# Minibinder design review: a pentapeptide repeat protein

The target is a pentapeptide repeat-containing protein from Lutibacter sp.

Target sequence: MKDLFFDDETYEKVNFSVKKFEKAEYDTCTFINCAFVNVDLSNSSFTECEFISCNFSNANLKNTALKNVTFKSCKLVGIQFNECDKFLLSFNFKDCYLNISSFYKLNLKGIHFKDCKLIEVDFTETNLTNAVFENVDLAETIFKEADLSLADFSSAFNFSINPAINKMKGAKFSQQNFSVLLQDFKIEIIS

Starting binder: GSEAVFERVEARLPEELAGIPSADSIRARAARVVRAVDPDGLLTDDHYDRIADLVDEVIDAVQ

Predicted structure:
């Protein structure tokens, strides 16, 4: 049994909540201004696909394969990325809304978030080695038992990270934001 | 068997991944090799773990 396969296709302004989404292997496909609201994407595969200005509200990504996928200007609020197919899982985000999403226990080595809102996101037990959080709002985001080795937080803001429960060797902070790591000690910093 | 399929993936990966400067592109290329060599899904969970480890070694060498 072979799944449907689509290669080098561009889908523009398609409302997949109304027009049935075909579960398939998508390779080098581009989705522009598409709606995936309440859409079941489970068991589909996306390799080197790009999603631009797409809405994924309440989409189901269970066992969805994502290989070098880029999300640009997408609404991904509440998405359970932890339910994706984990084999060689790879994606990056630019200008995305990812509030209340979960990456629980994923291997996200080298992931790049740029200009994103990551409010109340779950990174518990996540491998974030060499991750880059470029101009990212991390308010109320959970870093618990995560590997943050070599991760770059130098332009991130609103984060709270407990160094006692995360691996932090080589993690990068700016002179303007590193003192947040000390906030539970209730110390006073004098300039 | 499934071990023979794994050995074909393992043999192809060094050449297929050579010269790729991006970790994400390496992951995508490796996934394509697996799909091409094992279209019927004969690889076991242990094989996927071993392939992921090999790919991570390649990525570490690039970074």

All structures and outcomes here are computed, with each mutation's effect inferred from a predicted complex rather than measured.

## Helix 2 and the target's strands

The first variant is D24→F/R32→K/R35→M/Y48→H. In the starting binder, D24 rests against target N68 and hydrogen-bonds to S90 and N92. Binder R32 forms salt bridges with target D27 and E48 and touches T47, binder R35 pairs with target E25, and binder Y48 lies against target F87.

Predicted affinity falls sharply, and the starting design remains the incumbent. The variant has no reliable binding pose. Phenylalanine cannot make the aspartate's hydrogen bonds, nor methionine a salt bridge, but with four contacts altered together the loss cannot be assigned to one.

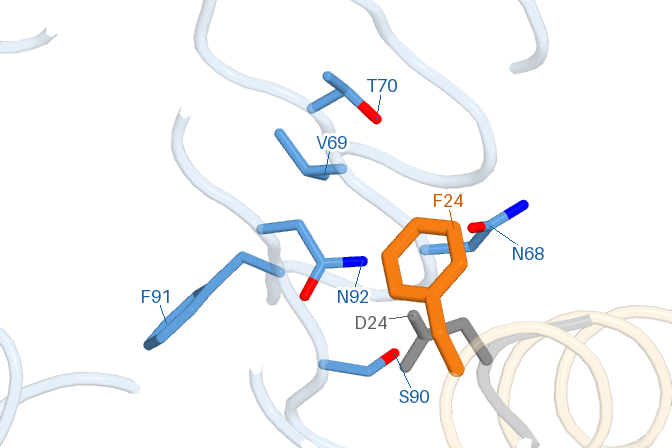
Binder D24→F beside target N68, S90, F91 and N92, with the old side chain gray, the new one orange and target residues blue. Dashes in these pictures mark polar contacts in a single prediction; the discussion ignores those that don't recur across predictions.

P21→K/D24→N changes a binder loop residue with no lasting target contact, along with the aspartate that bonds to target S90 and N92. Predicted affinity increases, and this variant becomes the incumbent.

Binder N24 lies against target N68 and S90 and hydrogen-bonds to N92 and the F91 backbone. Asparagine keeps aspartate's size but can donate hydrogen bonds as well as accept them, which may suit this uncharged polar patch. Binder D56 also gains a hydrogen bond to target N107, and binder Q63 meets target N130. K21 makes no consistent contact, though an indirect contribution remains possible.

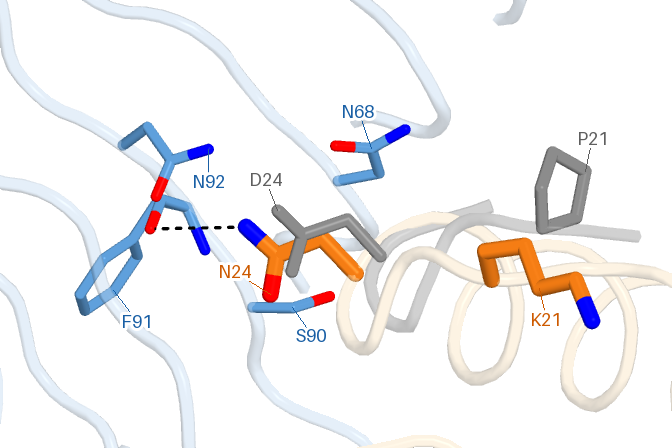
Binder D24→N and P21→K, with target N68, S90, F91 and N92.

In V5→A/A31→R/R32→K/I51→L, binder V5 is a helix 1 residue outside the interface. Binder A31 touches target K67, R32 bridges the target's D27 and E48, and I51 on helix 3 meets target F87.

Predicted affinity is much lower, with no dependable pose, so the incumbent stays. Arginine at 31 would bring bulk and positive charge next to the target's lysine, and lysine at 32 may span two carboxylates less well than arginine. Neither idea is tested separately.

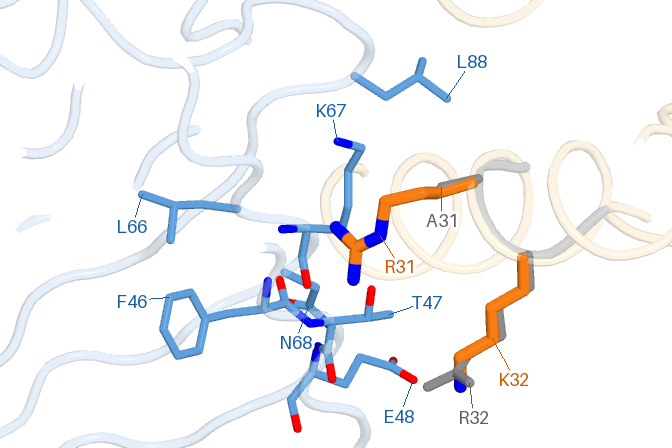
Binder A31→R and R32→K overlaid on the incumbent's pose, near target T47, E48, K67 and N68.

S25→T/A52→E alters two peripheral binder residues: S25 grazes target N68, and A52 only brushes target F87 and L88. Predicted affinity is essentially unchanged, and neither mutation is kept.

Binder T25 remains marginal, while E52 lies against target F87 and L88 and hydrogen-bonds to the L88 backbone. The cost of stripping water from a glutamate beside hydrophobic residues may offset these added contacts.

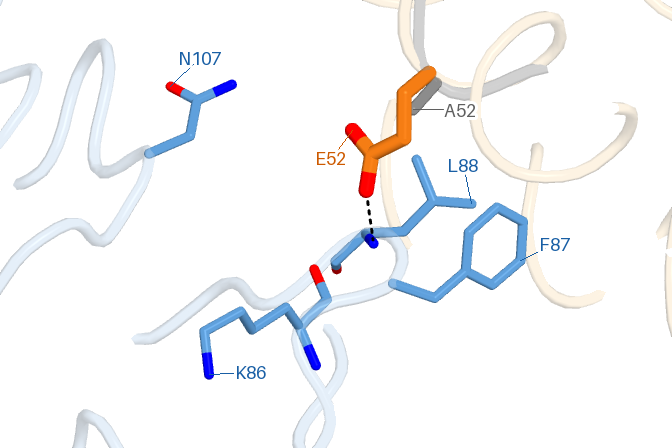
Binder A52→E with target K86, F87, L88 and N107.

## Around target K67, F87 and K109

A28→E/Y48→L replaces the binder alanine nestled against target E48 and K67, and the tyrosine on target F87. The result is a large decrease in predicted affinity, leaving the incumbent in place.

Binder L48 still reaches target F87. Binder E28 touches target E48, K67 and N68, but puts its negative charge close to that of E48, and binder R32 loses contact with target T47. Repulsion and crowding at position 28 are plausible causes, although the leucine may share responsibility.

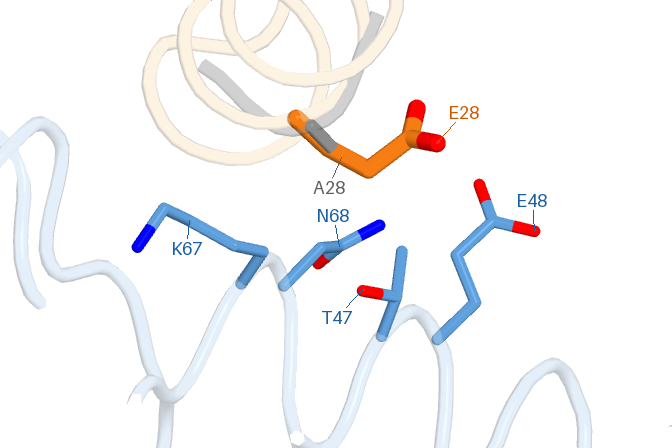
Binder A28→E among target T47, E48, K67 and N68.

R12→L/A31→G/H47→L/Y48→K combines two binder positions away from the target, R12 and H47, with A31 against target K67 and Y48 against target F87. Predicted affinity rises, and all four mutations pass into the new incumbent.

Binder G31 only skims target K67 and L88, and K48 keeps the F87 contact, so an aromatic ring is not required there. L12 and L47 stay out of the interface. The contacts do not explain the gain; glycine might let helix 2 settle closer, or the leucines might favor the binder's fold.

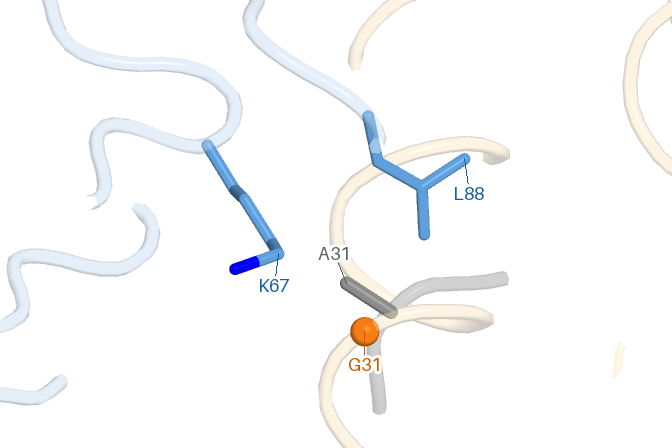
Binder A31→G with target K67 and L88.

S22→D/D60→E changes a binder loop serine with no regular target contact and the helix 3 aspartate that forms a salt bridge with target K109. Predicted affinity is higher, making this variant the incumbent.

Binder E60 keeps the salt bridge, and its extra methylene may let it reach the lysine more comfortably. Binder D22 remains clear of the target, but a negative charge near the start of helix 2 could stabilize that helix. Either mutation could account for the gain.

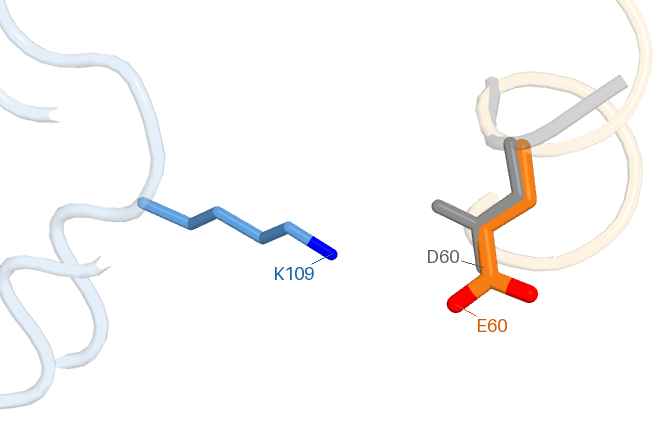
Binder D60→E with target K109.

## The acidic patch and the polar patch

R32→Y/R35→L replaces both binder arginines facing the target's acidic residues. R32 pairs with target D27 and E48, while in the current incumbent R35 pairs with target E25 and D27 and lies against F5. Predicted affinity falls steeply, and the variant is dropped.

Binder Y32 hydrogen-bonds to target D27 and touches T47 and E48, but L35 makes no lasting contact. Elsewhere, binder R27 gains contacts with target S90 and the K109 backbone, and binder D56 bonds to target N107. These apparently cannot make up for leaving the acidic patch without its salt bridges.

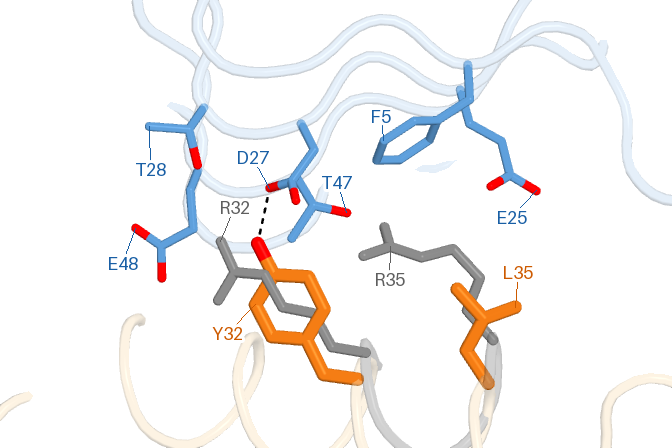
Binder R32→Y and R35→L facing target F5, E25, D27, T47 and E48.

Next comes N24→L/S25→A. In this incumbent, binder N24 rests on target N68 and S90, with its earlier hydrogen bonds no longer evident, and S25 brushes target E48 and N68. Predicted affinity decreases greatly, so the incumbent holds.

Binder L24 touches target N68, S90 and F91, while A25 remains as peripheral as the serine. The likelier problem is leucine covering polar groups to which it cannot hydrogen-bond, though the two mutations are not separated.

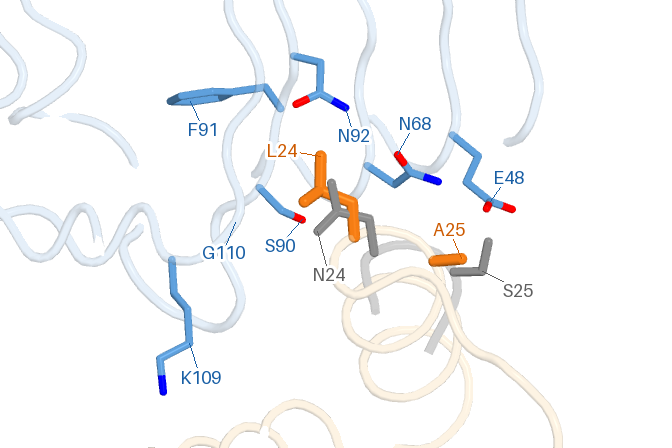
Binder N24→L and S25→A near target E48, N68, S90, F91 and N92.

S25→G/R27→G/A28→Q/A52→F alters the binder's marginal S25 and A52, along with R27, which lies on target L88, and A28, against target E48 and K67. Predicted affinity is far lower, and nothing carries forward.

No credible pose emerges. Two more glycines could loosen helix 2, removing the R27 side chain gives up its L88 contact, and glutamine may not fit where alanine sits.

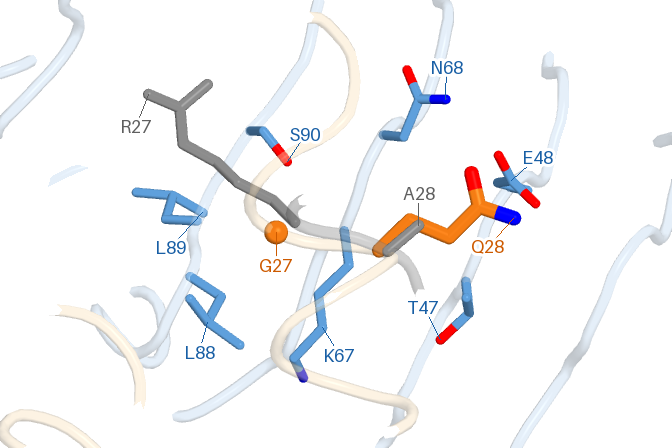
Binder A28→Q and R27→G overlaid on the incumbent's pose, with target E48, K67, N68, L88 and S90.

N24→S/V34→I shortens the binder side chain on target N68 and S90 and enlarges the one on target F87. Modest as both changes look, predicted affinity falls a long way, and the incumbent is retained.

Binder S24 reaches only target N68, I34 still meets target F87, and binder R35 loses its salt bridge to target E25. Serine may be too short to span the polar patch, or the larger isoleucine may displace the neighboring arginine.

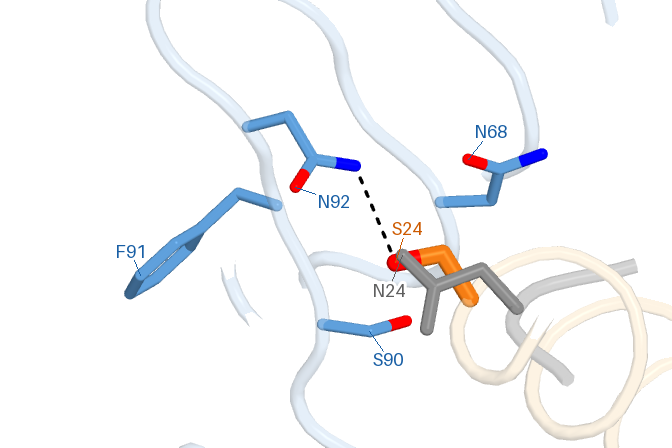
Binder N24→S with target N68, S90, F91 and N92.

## Helix 2 from target E25 to L88

A28→M/D40→N pairs a change at the binder alanine against target E48 and K67 with one at a loop aspartate outside the interface. There is a large fall in predicted affinity, and the variant is set aside.

Binder M28 contacts target T47, E48 and N68 but not K67, and binder R32 again loses T47. Binder N24 regains its hydrogen bonds and R27 reaches target S90, without rescuing the design. Since N40 stays off the target, position 28 is the stronger suspect. Methionine is uncharged, suggesting that bulk alone is a problem here.

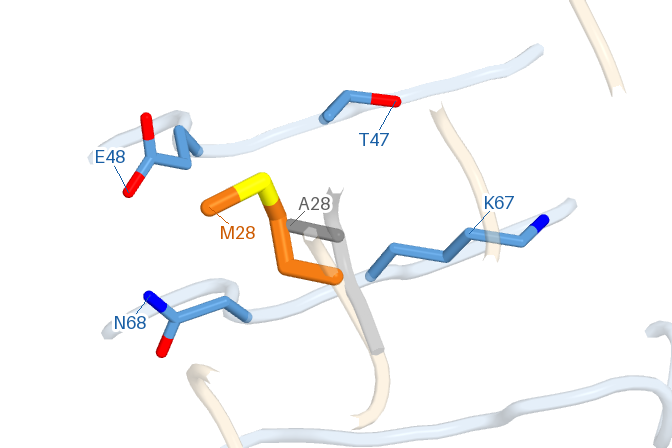
Binder A28→M among target T47, E48, K67 and N68.

N24→T/A28→D/R32→G/D40→N repeats that loop mutation and changes the binder residues on target N68 and S90, on E48 and K67, and on D27 and E48, respectively. Predicted affinity decreases drastically, and the incumbent stands.

The binder finds no well-defined position. Glycine at 32 cannot form salt bridges, and aspartate at 28 would add negative charge beside target E48 just as that residue loses its partner. The individual effects remain unresolved.

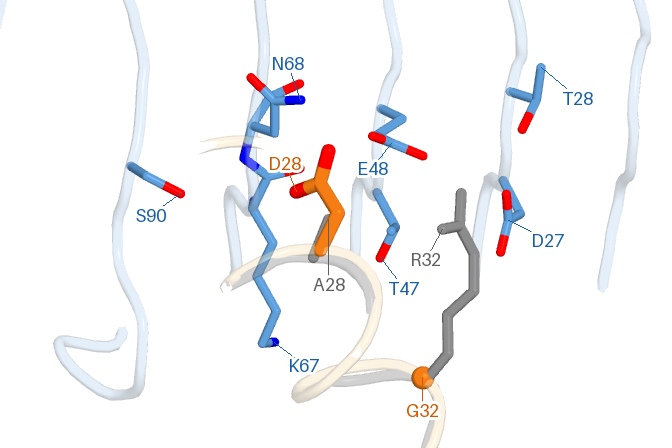
Binder R32→G and A28→D overlaid on the incumbent's pose, near target D27, T47, E48 and K67.

A28→K/V34→E puts charges in place of the binder alanine by target E48 and K67 and the valine on target F87. Predicted affinity is much lower, so both mutations are discarded.

The pose is too uncertain to read contacts from. Lysine could in principle pair with target E48, but it is long and would also neighbor target K67. Glutamate at 34 would replace a hydrophobic contact with a charge against an aromatic ring.

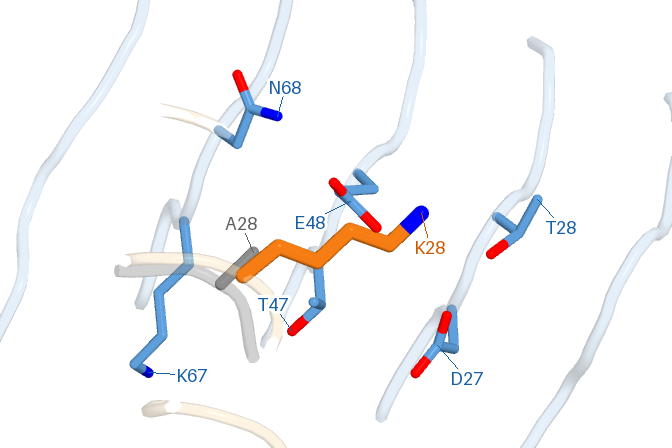
Binder A28→K overlaid on the incumbent's pose, with target T47, E48, K67 and N68.

R27→G/R35→K changes the binder arginine on target L88 and the one engaging target F5, E25 and D27. Predicted affinity decreases, clearly though not drastically, and the incumbent is kept.

Binder K35 preserves the salt bridge to target E25 but misses D27 and F5. Binder G27 only grazes target K67 and L88, while binder N24 loses both its contacts and A28 loses K67. Retaining a positive charge at 35 may limit the damage, while the glycine may unsettle the start of helix 2.

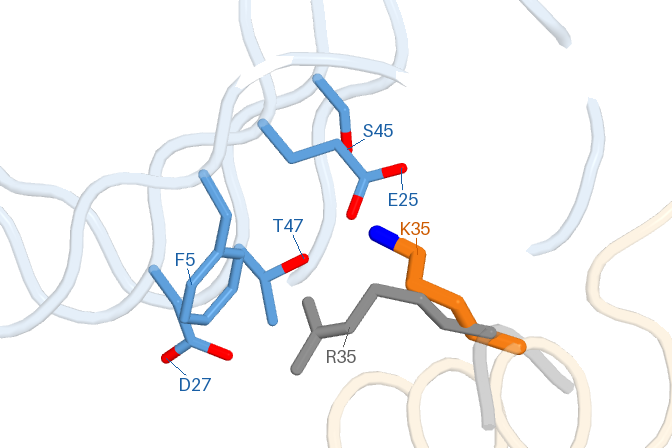
Binder R35→K with target F5, E25, D27, S45 and T47.

N24→A/R35→N shortens both the binder asparagine on target N68 and S90 and the arginine on target F5, E25 and D27. Predicted affinity falls heavily, and the incumbent is unchanged.

Binder A24 keeps only target N68, and N35 makes a hydrogen bond to target E25 in place of the arginine's salt bridges. Lost reach at both positions and lost charge at 35 probably contribute.

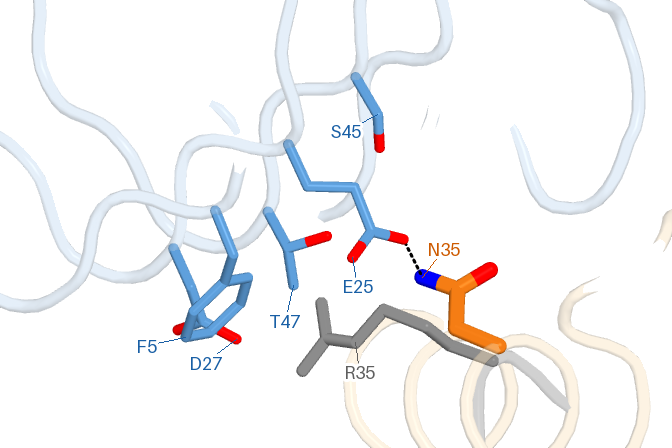
Binder R35→N with target F5, E25, D27, S45 and T47.

## The resulting interface

The best design carries R12→L/P21→K/S22→D/D24→N/A31→G/H47→L/Y48→K/D60→E. Its predicted affinity is far higher than the starting binder's, and its interface is modelled with confidence.

Final binder: GSEAVFERVEALLPEELAGIKDANSIRARAGRVVRAVDPDGLLTDDLKDRIADLVDEVIEAVQ

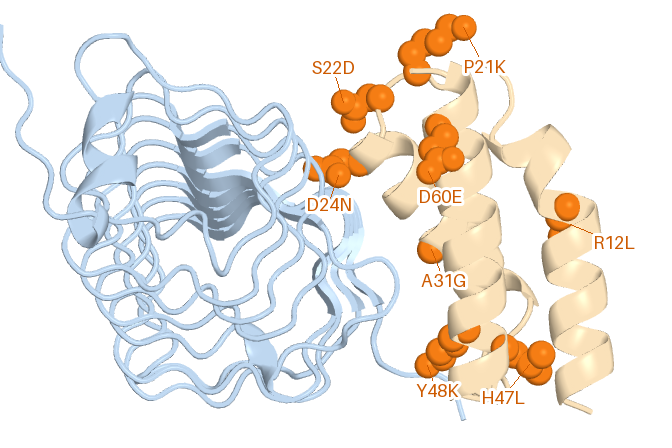
The final complex, with the target pale blue, the binder pale orange and side chains that differ from the start as orange spheres.

Because every variant combines mutations, the preferences at single positions are inferences. The predictions favor arginines at binder positions 32 and 35, covering target E25, D27 and E48; every variant replacing either has lower predicted affinity, even with lysine. They favor alanine at 28, where larger side chains of any charge appear only in losing variants, and a small residue at 31. Asparagine at 24 best suits the polar patch around target N68 and S90, and hydrophobic or shorter replacements are best avoided.

The predictions also favor keeping target F87 covered by binder V34, I51 and K48, and target L88 by binder R27 and V55, although V55 is never varied. An acid at binder position 60 pairs with target K109, with glutamate in the best design. The main things to avoid are bulk or charge at 28, loss of the arginines' charge and reach, and glycine at 27.